What makes a better binder for a MerR family transcriptional regulator?

The target is a MerR family transcriptional regulator from Pseudomonadota, a kind of bacterial protein that binds DNA and controls genes. The binder is a minibinder of 83 residues.

Target sequence: MVQSQDLNFTISKLAAHCGVGVETVRFYQRNELLEIPQAQQGATRRYGQAHVERLQFIKKAQLAGFTLREIKQLIALDSTEERSQVLALAQERLQDIERKIIDLHDARDALSQLVNACQTGHAGPCPIIESFETSSSKNKVV

Starting binder sequence: ESEVVDRFLDIMEEKARDYKREHPGATPEQFAEALRPEVLRVGAELRAEVEDEDEAKSLLDIVPLMMRLLPENAEFFYEKFGQ

This is the structural model for those sequences.
Amino acid sequence: MVQSQDLNFTISKLAAHCGVGVETVRFYQRNELLEIPQAQQGATRRYGQAHVERLQFIKKAQLAGFTLREIKQLIALDSTEERSQVLALAQERLQDIERKIIDLHDARDALSQLVNACQTGHAGPCPIIESFETSSSKNKVV
Amino acid sequence: ESEVVDRFLDIMEEKARDYKREHPGATPEQFAEALRPEVLRVGAELRAEVEDEDEAKSLLDIVPLMMRLLPENAEFFYEKFGQ
């Protein structure tokens, strides 16, 4: 059984603990993703376990492809009563990712066909360039 | 503690507000693309003035972060500075 102590980090220790730079912590605070703790005038701001957990959450959500707006929405829905709304946001993100995968496959396939045509052609203008310059002309005149 | 990062962000926020005032019909995508060169320029200008190693590292880290996040989050930043 591991006992934990209450955390009382400076911003530098918070950043180091979470594996990010201080600039990243400040950036999230400027965009209202991480709160700025209260401090008496002149006192150094101190960060606890809740800030560690929030910062790690933001890191993981960005790695999963969520936008800053979506992450802000997820933070606002942090309760079990709102599980369906969190699921809806995740499903929407997943659909967007699947759409982008399809678009990338289509782009790869289209370019692969043009590359193949250029590789098998004789010397002269590459079909890739001709496709960009004359595609409407090739289709129809008048 | 990271004074140069706060200066960088203050300058970039001012430029964002100025762009929107000067181009009220711009789309979020146009906004993000217009600000990306400013991220590089402001970063380079501040880097030239910084001698402290920790502040220089913070600048070298915030610039790539902003270069990536601006186009990925154009609407978010556009609405943040929408007057």
């Amino acid at each position: 059984m591991v006992q934990s102590q209450d955390l009382n980090f400076t911003i530098s220790k918070l950043a180091a603990h979470c594996g990010v730079g201080v600039e990243t912590v400040r950036f999230y605070q400027r965009n209202e993703l991480l709160e700025i703790p209260q401090a008496q005038q002149g006192a150094t701001r101190r960060y606890g376990q809740a800030h560690v957990e929030r910062l790690q959450f933001i890191k993981k959500a960005q790695l999963a492809g969520f936008t800053l707006r979506e992450i802000k929405q997820l933070i606002a829905l942090d309760s079990t009563e709102e599980r369906s709304q969190v699921l809806a946001l995740a499903q929407e993100r997943l659909q967007d990712i699947e759409r982008k995968i399809i678009d990338l496959h289509d782009a790869r396939d289209a370019l692969s066909q043009l590359v193949n045509a250029c590789q098998t052609g004789h010397a002269g203008p590459c079909p890739i360039i001709e496709s960009f310059e004359t595609s409407s002309s090739k289709n129809k005149v008048v | 503690e990271s004074e140069v990062v706060d200066r960088f962000l203050d300058i970039m926020e001012e430029k964002a507000r100025d762009y929107k005032r000067e181009h009220p019909g711009a789309t979020p995508e146009q906004f993000a693309e217009a600000l990306r060169p400013e991220v590089l320029r402001v970063g380079a200008e501040l880097r030239a003035e910084v001698e402290d190693e920790d502040e220089a590292k913070s600048l070298l880290d915030i610039v790539p972060l902003m270069m990536r996040l601006l186009p990925e989050n154009a609407e978010f930043f556009y609405e943040k500075f929408g007057q």

Where does the binder sit? Mostly on one target helix carrying V22, E23, T24, R26, F27, R30 and N31, and on a second stretch with L68, R69 and K72. F27 is a greasy patch; R26, R30, R69 and K72 are positively charged, and E23 is negative. The binder meets them with helix 1 (V5, D6, L9, D10, E13), helix 3 (D61, I62, L65, M66, L69) and helix 4 with its flanks (N73, E75, F76, F77, K80).

How is each change judged? Structures and outcomes alike are computed, not measured: a structure prediction model scores the interface of each variant. Each trial starts from the current lead, the best design so far.

State whether V5Y/F76Y, in helices 1 and 4, is favourable or unfavourable for binding.

Unfavourable, by a wide predicted margin. In the starting design V5 rests on the target's E23, and F76 covers N31, L68 and R69. Neither new tyrosine settles into a position the model trusts. Both add a polar hydroxyl, which may suit these packed spots poorly, but the trial cannot say which mutation does the harm.

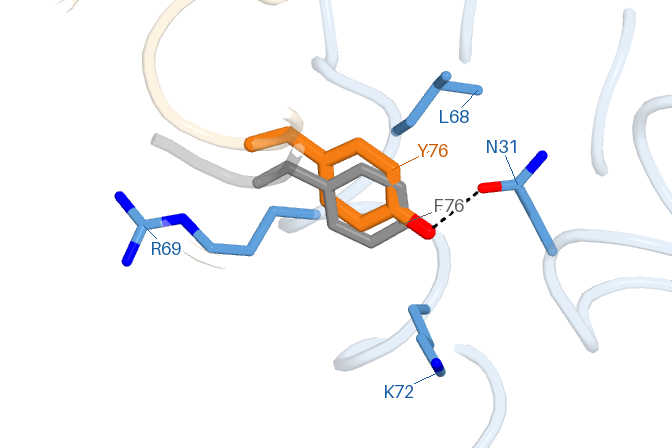
F76Y in trial 1, with the old side chain in gray, the new one in orange and the target's N31, L68, R69 and K72 in blue. The close-ups each come from a single predicted structure, whose polar contacts are dashed; a bond that most other predictions lack is treated as absent in the text.

Would V5I/K80N be considered an affinity-maturing change?

Yes, it is predicted to mature affinity, and it becomes the current lead. I5 keeps V5's contact with E23 and adds V22 and R26, plausibly because its side chain is larger. In helix 4, K80 had bonded to N31 and to the backbone of R30; N80 bonds to K72 instead. The two mutations share the credit.

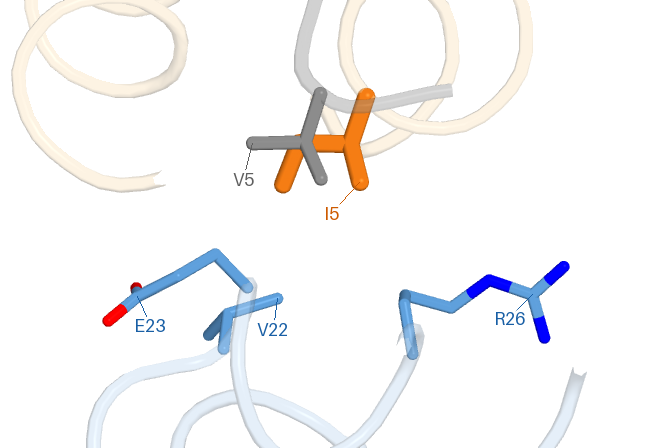
V5I in trial 2, with the target's V22, E23 and R26.

Is complex formation with the target favoured or disfavoured by F77S/F81V, at the binder's C-terminal end?

Strongly disfavoured, in the model's view. Both phenylalanines lie against the target's F27, and neither replacement finds a dependable pose. Serine is small and polar and valine lacks an aromatic ring, so both probably offer F27 less cover. The current lead stays.

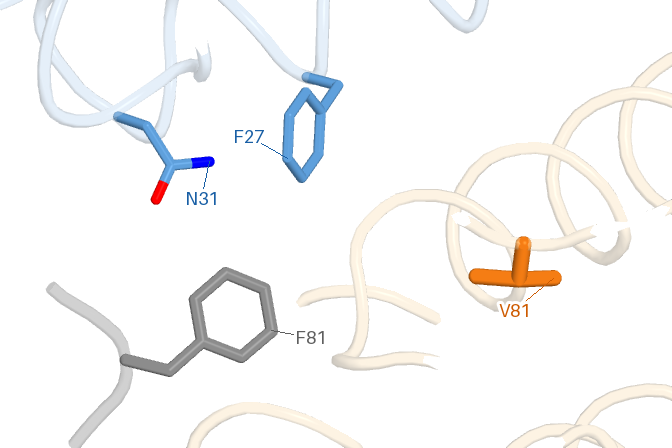
F81V in trial 3, laid onto the earlier design's pose, with the target's F27 and N31.

Claim: the L9F/L65F variant is a better binder than the current lead. Agree or disagree?

Agree; it is predicted to bind better, and it is carried forward. F9, in helix 1, keeps L9's contacts with F27 and R30. F65, in helix 3, holds E23 and also reaches T24 and F27. A bigger aromatic side chain likely covers more of this patch, though the gain belongs to the pair.

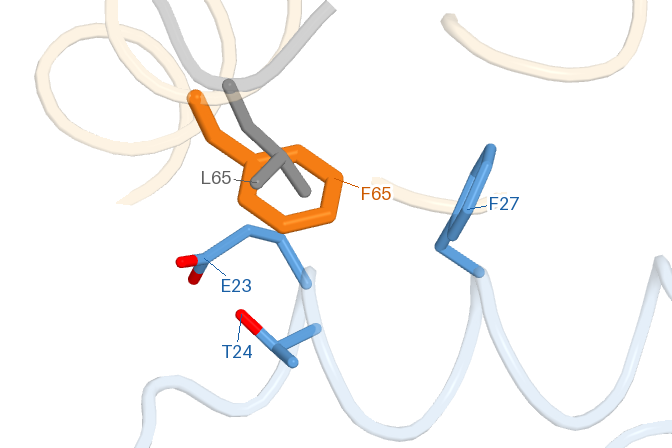
L65F in trial 4, with the target's E23, T24 and F27.

State whether I5F/N80D is favourable or unfavourable for binding.

Unfavourable, according to the prediction. F5 gains F27 but gives up V22, while D80 trades a hydrogen bond to K72 for a salt bridge. Those swaps look even on paper. The losses lie nearby: I62 leaves E23, F76 leaves L33, and E79 loses its salt bridge with R69. They may explain the result, but neither mutation can be singled out.

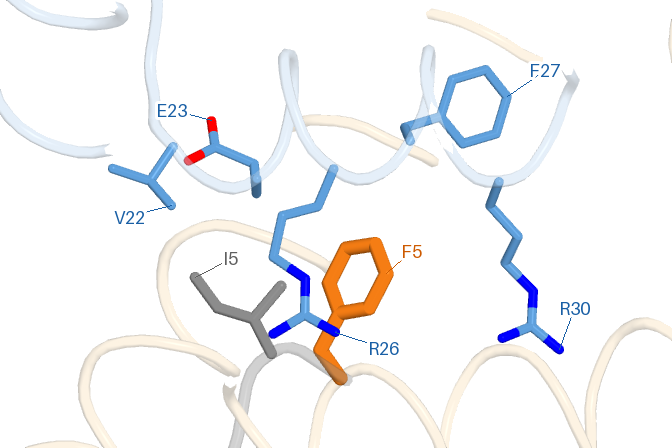
I5F in trial 5, with the target's V22, E23, R26, F27 and R30.

Would D10Y/F65L be considered an affinity-maturing change?

No, it is expected to erode affinity badly. D10, in helix 1, pairs its negative charge with R30; the uncharged Y10 finds no steady partner. L65 keeps T24 and F27 but loses E23. D6 also drops its salt bridge with R26. Losing charge opposite arginines is a likely part of the cost, alongside the smaller side chain at 65.

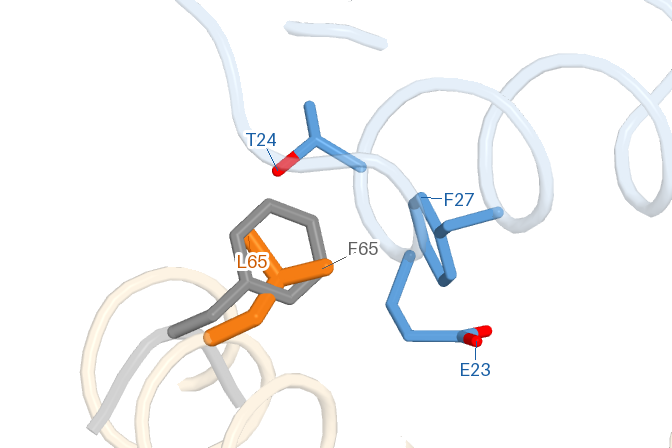
F65L in trial 6, with the target's E23, T24 and F27.

Is complex formation with the target favoured or disfavoured by F65M/F76L?

Disfavoured, and heavily so in the prediction. M65 gives up T24. In helix 4, F76 spans F27, N31, L33, L68 and R69, whereas L76 keeps only N31. Leucine is smaller and has no ring, so it probably cannot cover the same area. The mutations came together, so their shares remain unknown.

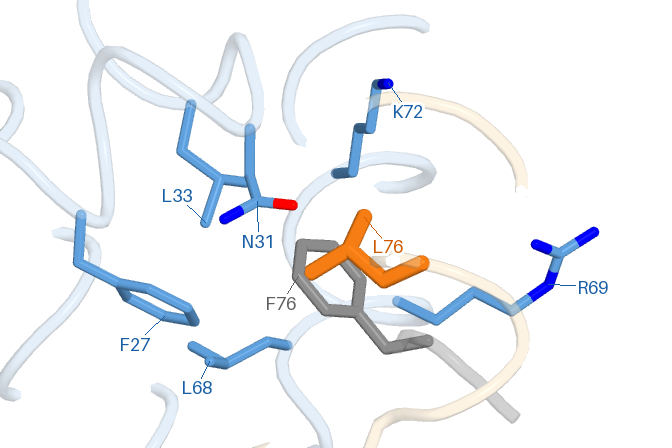
F76L in trial 7, with the target's F27, N31, L33, L68, R69 and K72.

Claim: the D6T/F81W variant is a better binder than the current lead. Agree or disagree?

Disagree; it is predicted to bind far worse. D6 forms salt bridges with R26 and R30, which uncharged threonine cannot do. F81 rests on F27, and the larger tryptophan does not replace that contact reliably. Neither new side chain is placed with confidence.

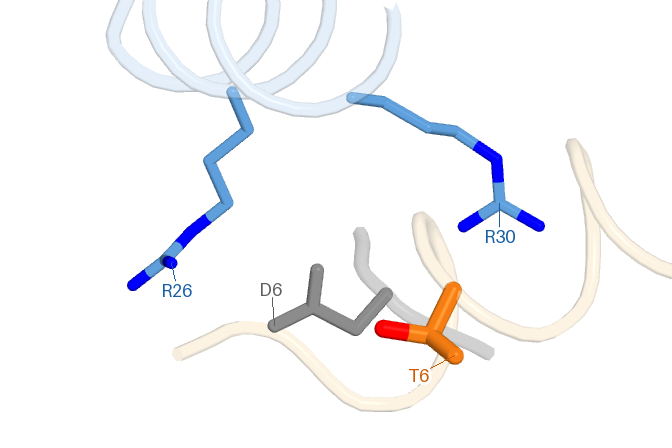
D6T in trial 8, with the target's R26 and R30.

State whether D6N/E79N, which turns two acids into amides, is favourable or unfavourable for binding.

Unfavourable, with a large predicted loss. N6 has only slight contact with R26 and R30, where D6 had salt bridges, and N79 has no lasting contact in place of E79's salt bridge with R69. Asparagine is polar but neutral, so the missing charge is the natural suspect at both sites.

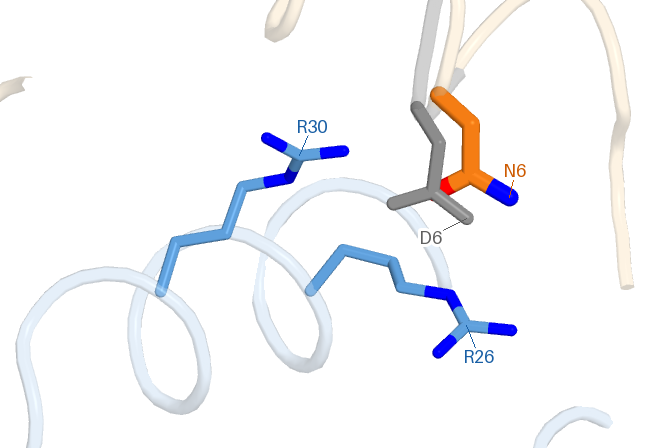
D6N in trial 9, with the target's R26 and R30.

Would I62V/F77M be considered an affinity-maturing change?

Yes, affinity is predicted to improve, and this variant becomes the current lead. Yet the direct contacts hardly move: V62 still rests on E23, and M77 still covers F27. Elsewhere F9 gains R26 while L69 loses L68. The contacts do not really explain the gain, and the two mutations are not separated.

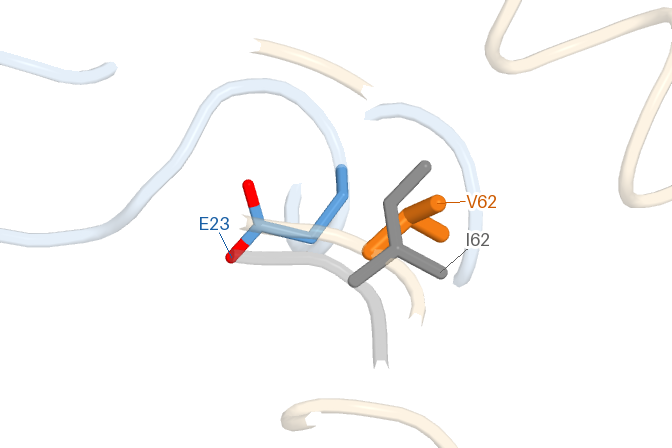
I62V in trial 10, with the target's E23.

Is complex formation with the target favoured or disfavoured by D6E/F9L, both in helix 1?

Disfavoured, the model predicts. E6 keeps the salt bridges with R26 and R30 and even adds contacts with both. L9, however, holds only R30, where F9 also covered R26 and F27. The smaller side chain at 9 is the likelier weak point, though this trial does not prove it.

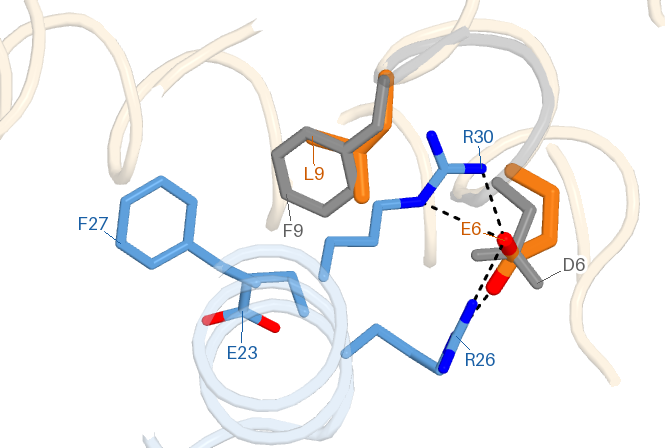
F9L and D6E in trial 11, with the target's E23, R26, F27 and R30.

Claim: the D61K/F65T variant, changed twice in helix 3, is a better binder than the current lead. Agree or disagree?

Disagree; it is modelled as much worse. D61 sits near E23, like charge beside like, so a lysine might be expected to help, yet K61 scarcely meets E23. T65 keeps E23 but loses T24 and F27, perhaps because it is too small. Any benefit from the charge swap is hidden by its partner.

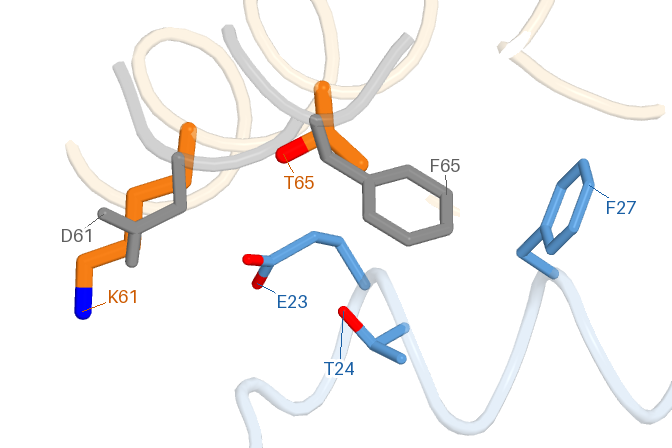
F65T and D61K in trial 12, with the target's E23, T24 and F27.

State whether E13Q/F76L is favourable or unfavourable for binding.

Unfavourable, and by a large predicted margin. At the far end of helix 1, E13 has a salt bridge with R30; Q13 still hydrogen-bonds to it but carries no charge. L76 keeps N31 and R69 and loses F27, L33, L68 and K72. Reduced cover at 76 is a plausible cause, with E13Q a possible contributor.

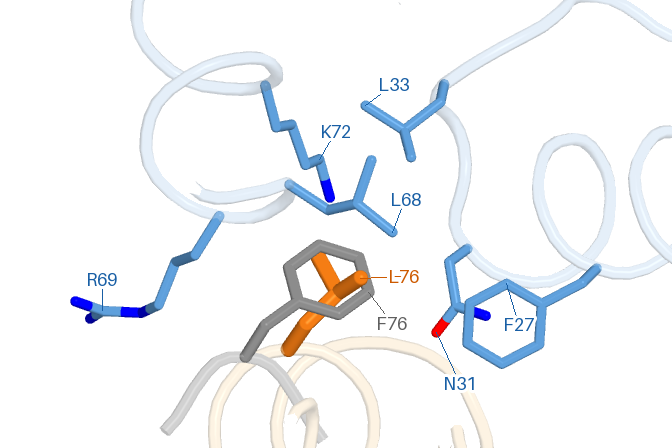
F76L in trial 13, with the target's F27, N31, L33, L68, R69 and K72.

Would E13D/F76L be considered an affinity-maturing change?

No, a severe loss of affinity is predicted. D13 keeps the negative charge, but its shorter side chain hardly reaches R30. L76 this time touches only L68. D6 loses its salt bridge with R30 as well. Length as well as charge may matter at 13, but F76L again clouds the reading.

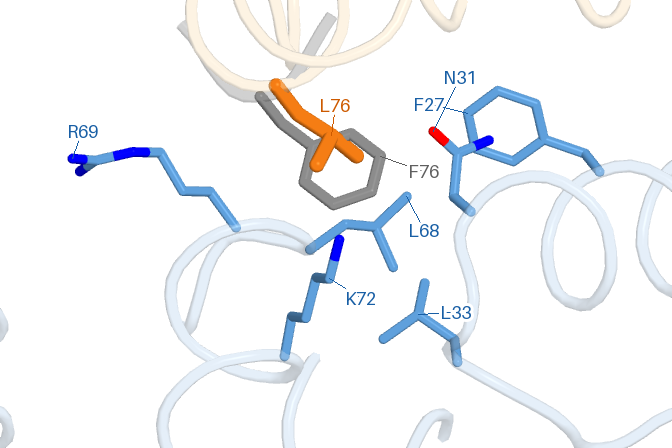
F76L in trial 14, with the target's F27, N31, L33, L68, R69 and K72.

Is complex formation with the target favoured or disfavoured by I5L/E13L?

Strongly disfavoured, by the model's estimate. L5 keeps V22 and E23 but loses R26, despite being the same size as isoleucine. L13 has little contact with R30, and a greasy side chain cannot form a salt bridge with it. The lost charge is a reasonable explanation, not an isolated one.

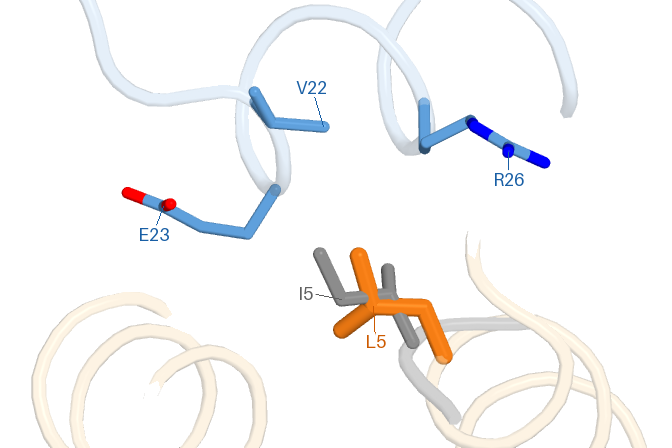
I5L in trial 15, with the target's V22, E23 and R26.

Claim: the D6Y/F9M variant is a better binder than the current lead. Agree or disagree?

Disagree; it is predicted to bind far worse. Y6 hydrogen-bonds to R26 and packs against it, but R30 is lost along with the negative charge. M9 keeps F27 and R30 and gives up R26. New contacts with one arginine do not seem to make up for two salt bridges.

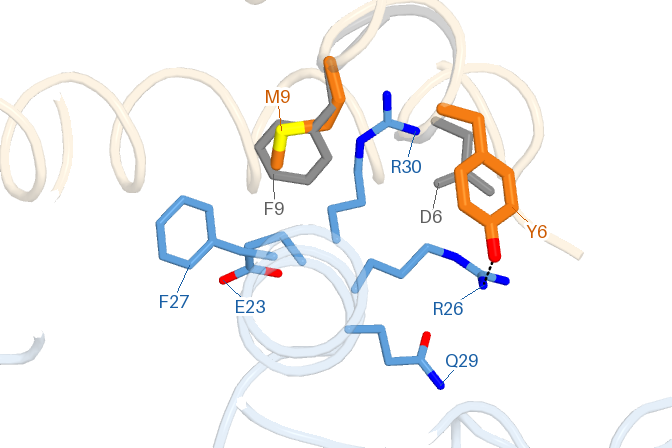
F9M and D6Y in trial 16, with the target's E23, R26, F27, Q29 and R30.

State whether F9D/N80S is favourable or unfavourable for binding.

Unfavourable, with a large predicted drop. F9 covers R26, F27 and R30, and N80 bonds to K72 and packs on it. Neither D9 nor S80 takes up a trustworthy position. Aspartate could in principle attract the arginines, but a charged side chain is a poor match for F27.

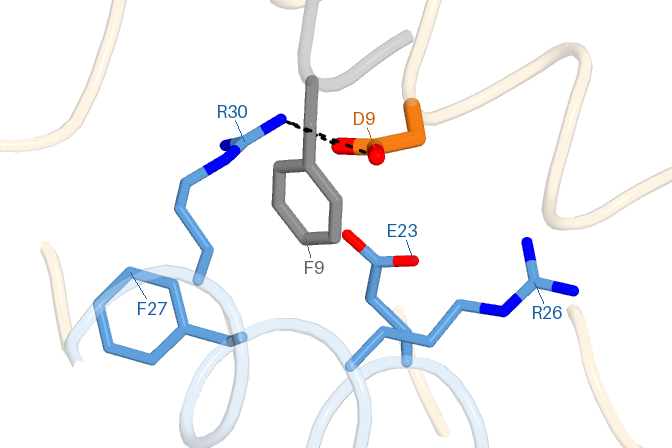
F9D in trial 17, with the target's E23, R26, F27 and R30.

Would I5V/N80R be considered an affinity-maturing change?

No, affinity is expected to fall sharply. V5 touches only E23, losing V22 and R26, as fits a smaller side chain. R80 leaves K72 for N31 and the backbone of R30, much as K80 did at the start; its positive charge may also sit uneasily near K72. Which mutation costs more is unresolved.

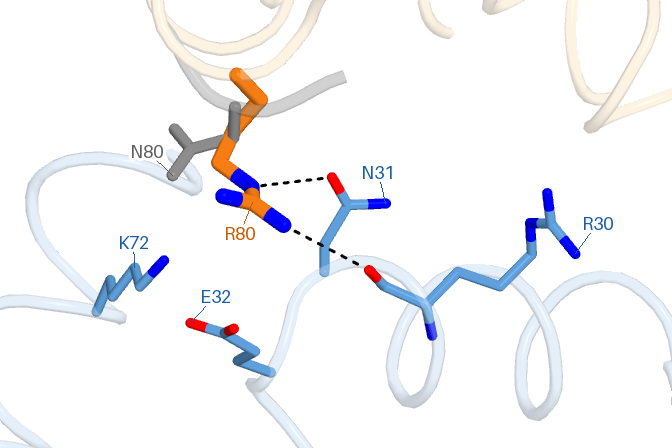
N80R in trial 18, with the target's R30, N31, E32 and K72.

Which design is best overall? The one from trial 10, which carries V5I/L9F/I62V/L65F/F77M/K80N and is predicted to be far better than the start.

Final binder sequence: ESEVIDRFFDIMEEKARDYKREHPGATPEQFAEALRPEVLRVGAELRAEVEDEDEAKSLLDVVPFMMRLLPENAEFMYENFGQ

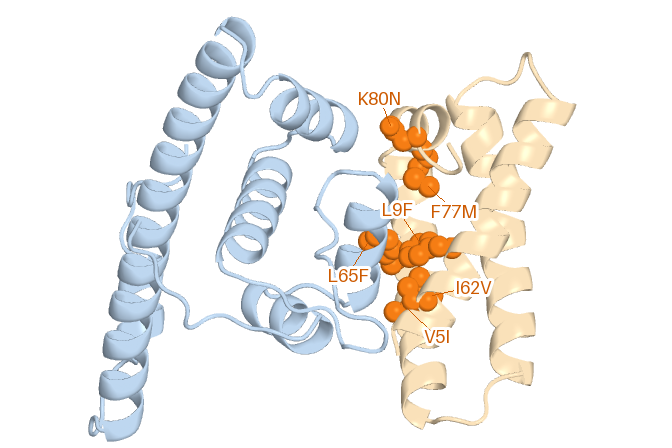
The whole final complex, with the target in pale blue, the binder in pale orange and the side chains that differ from the start as orange spheres.

What does this target want from a binder? The predictions favor a greasy core over F27, ringed by negative charge. At 9 and 65 they favor phenylalanine; every smaller or polar replacement came in a losing pair. At 76, phenylalanine was never bettered, with tyrosine once and leucine three times in losing pairs. Position 77 accepts methionine, while F81 is best left alone. At 5, isoleucine did better than valine, leucine or phenylalanine, though always alongside another mutation.

Facing R26 and R30, the predictions favor acids at 6, 10 and 13, with E79 doing the same for R69. Neutral replacements there all sat in losing variants. Glutamate at 6 kept its salt bridges, so that swap remains open. At 80, asparagine beside K72 is favored over lysine, serine, aspartate or arginine, again only in pairs. What to avoid, then, is shrinking the aromatics, neutralizing the acids, or trusting a new contact that costs several old ones. Testing these mutations singly would show which lessons hold.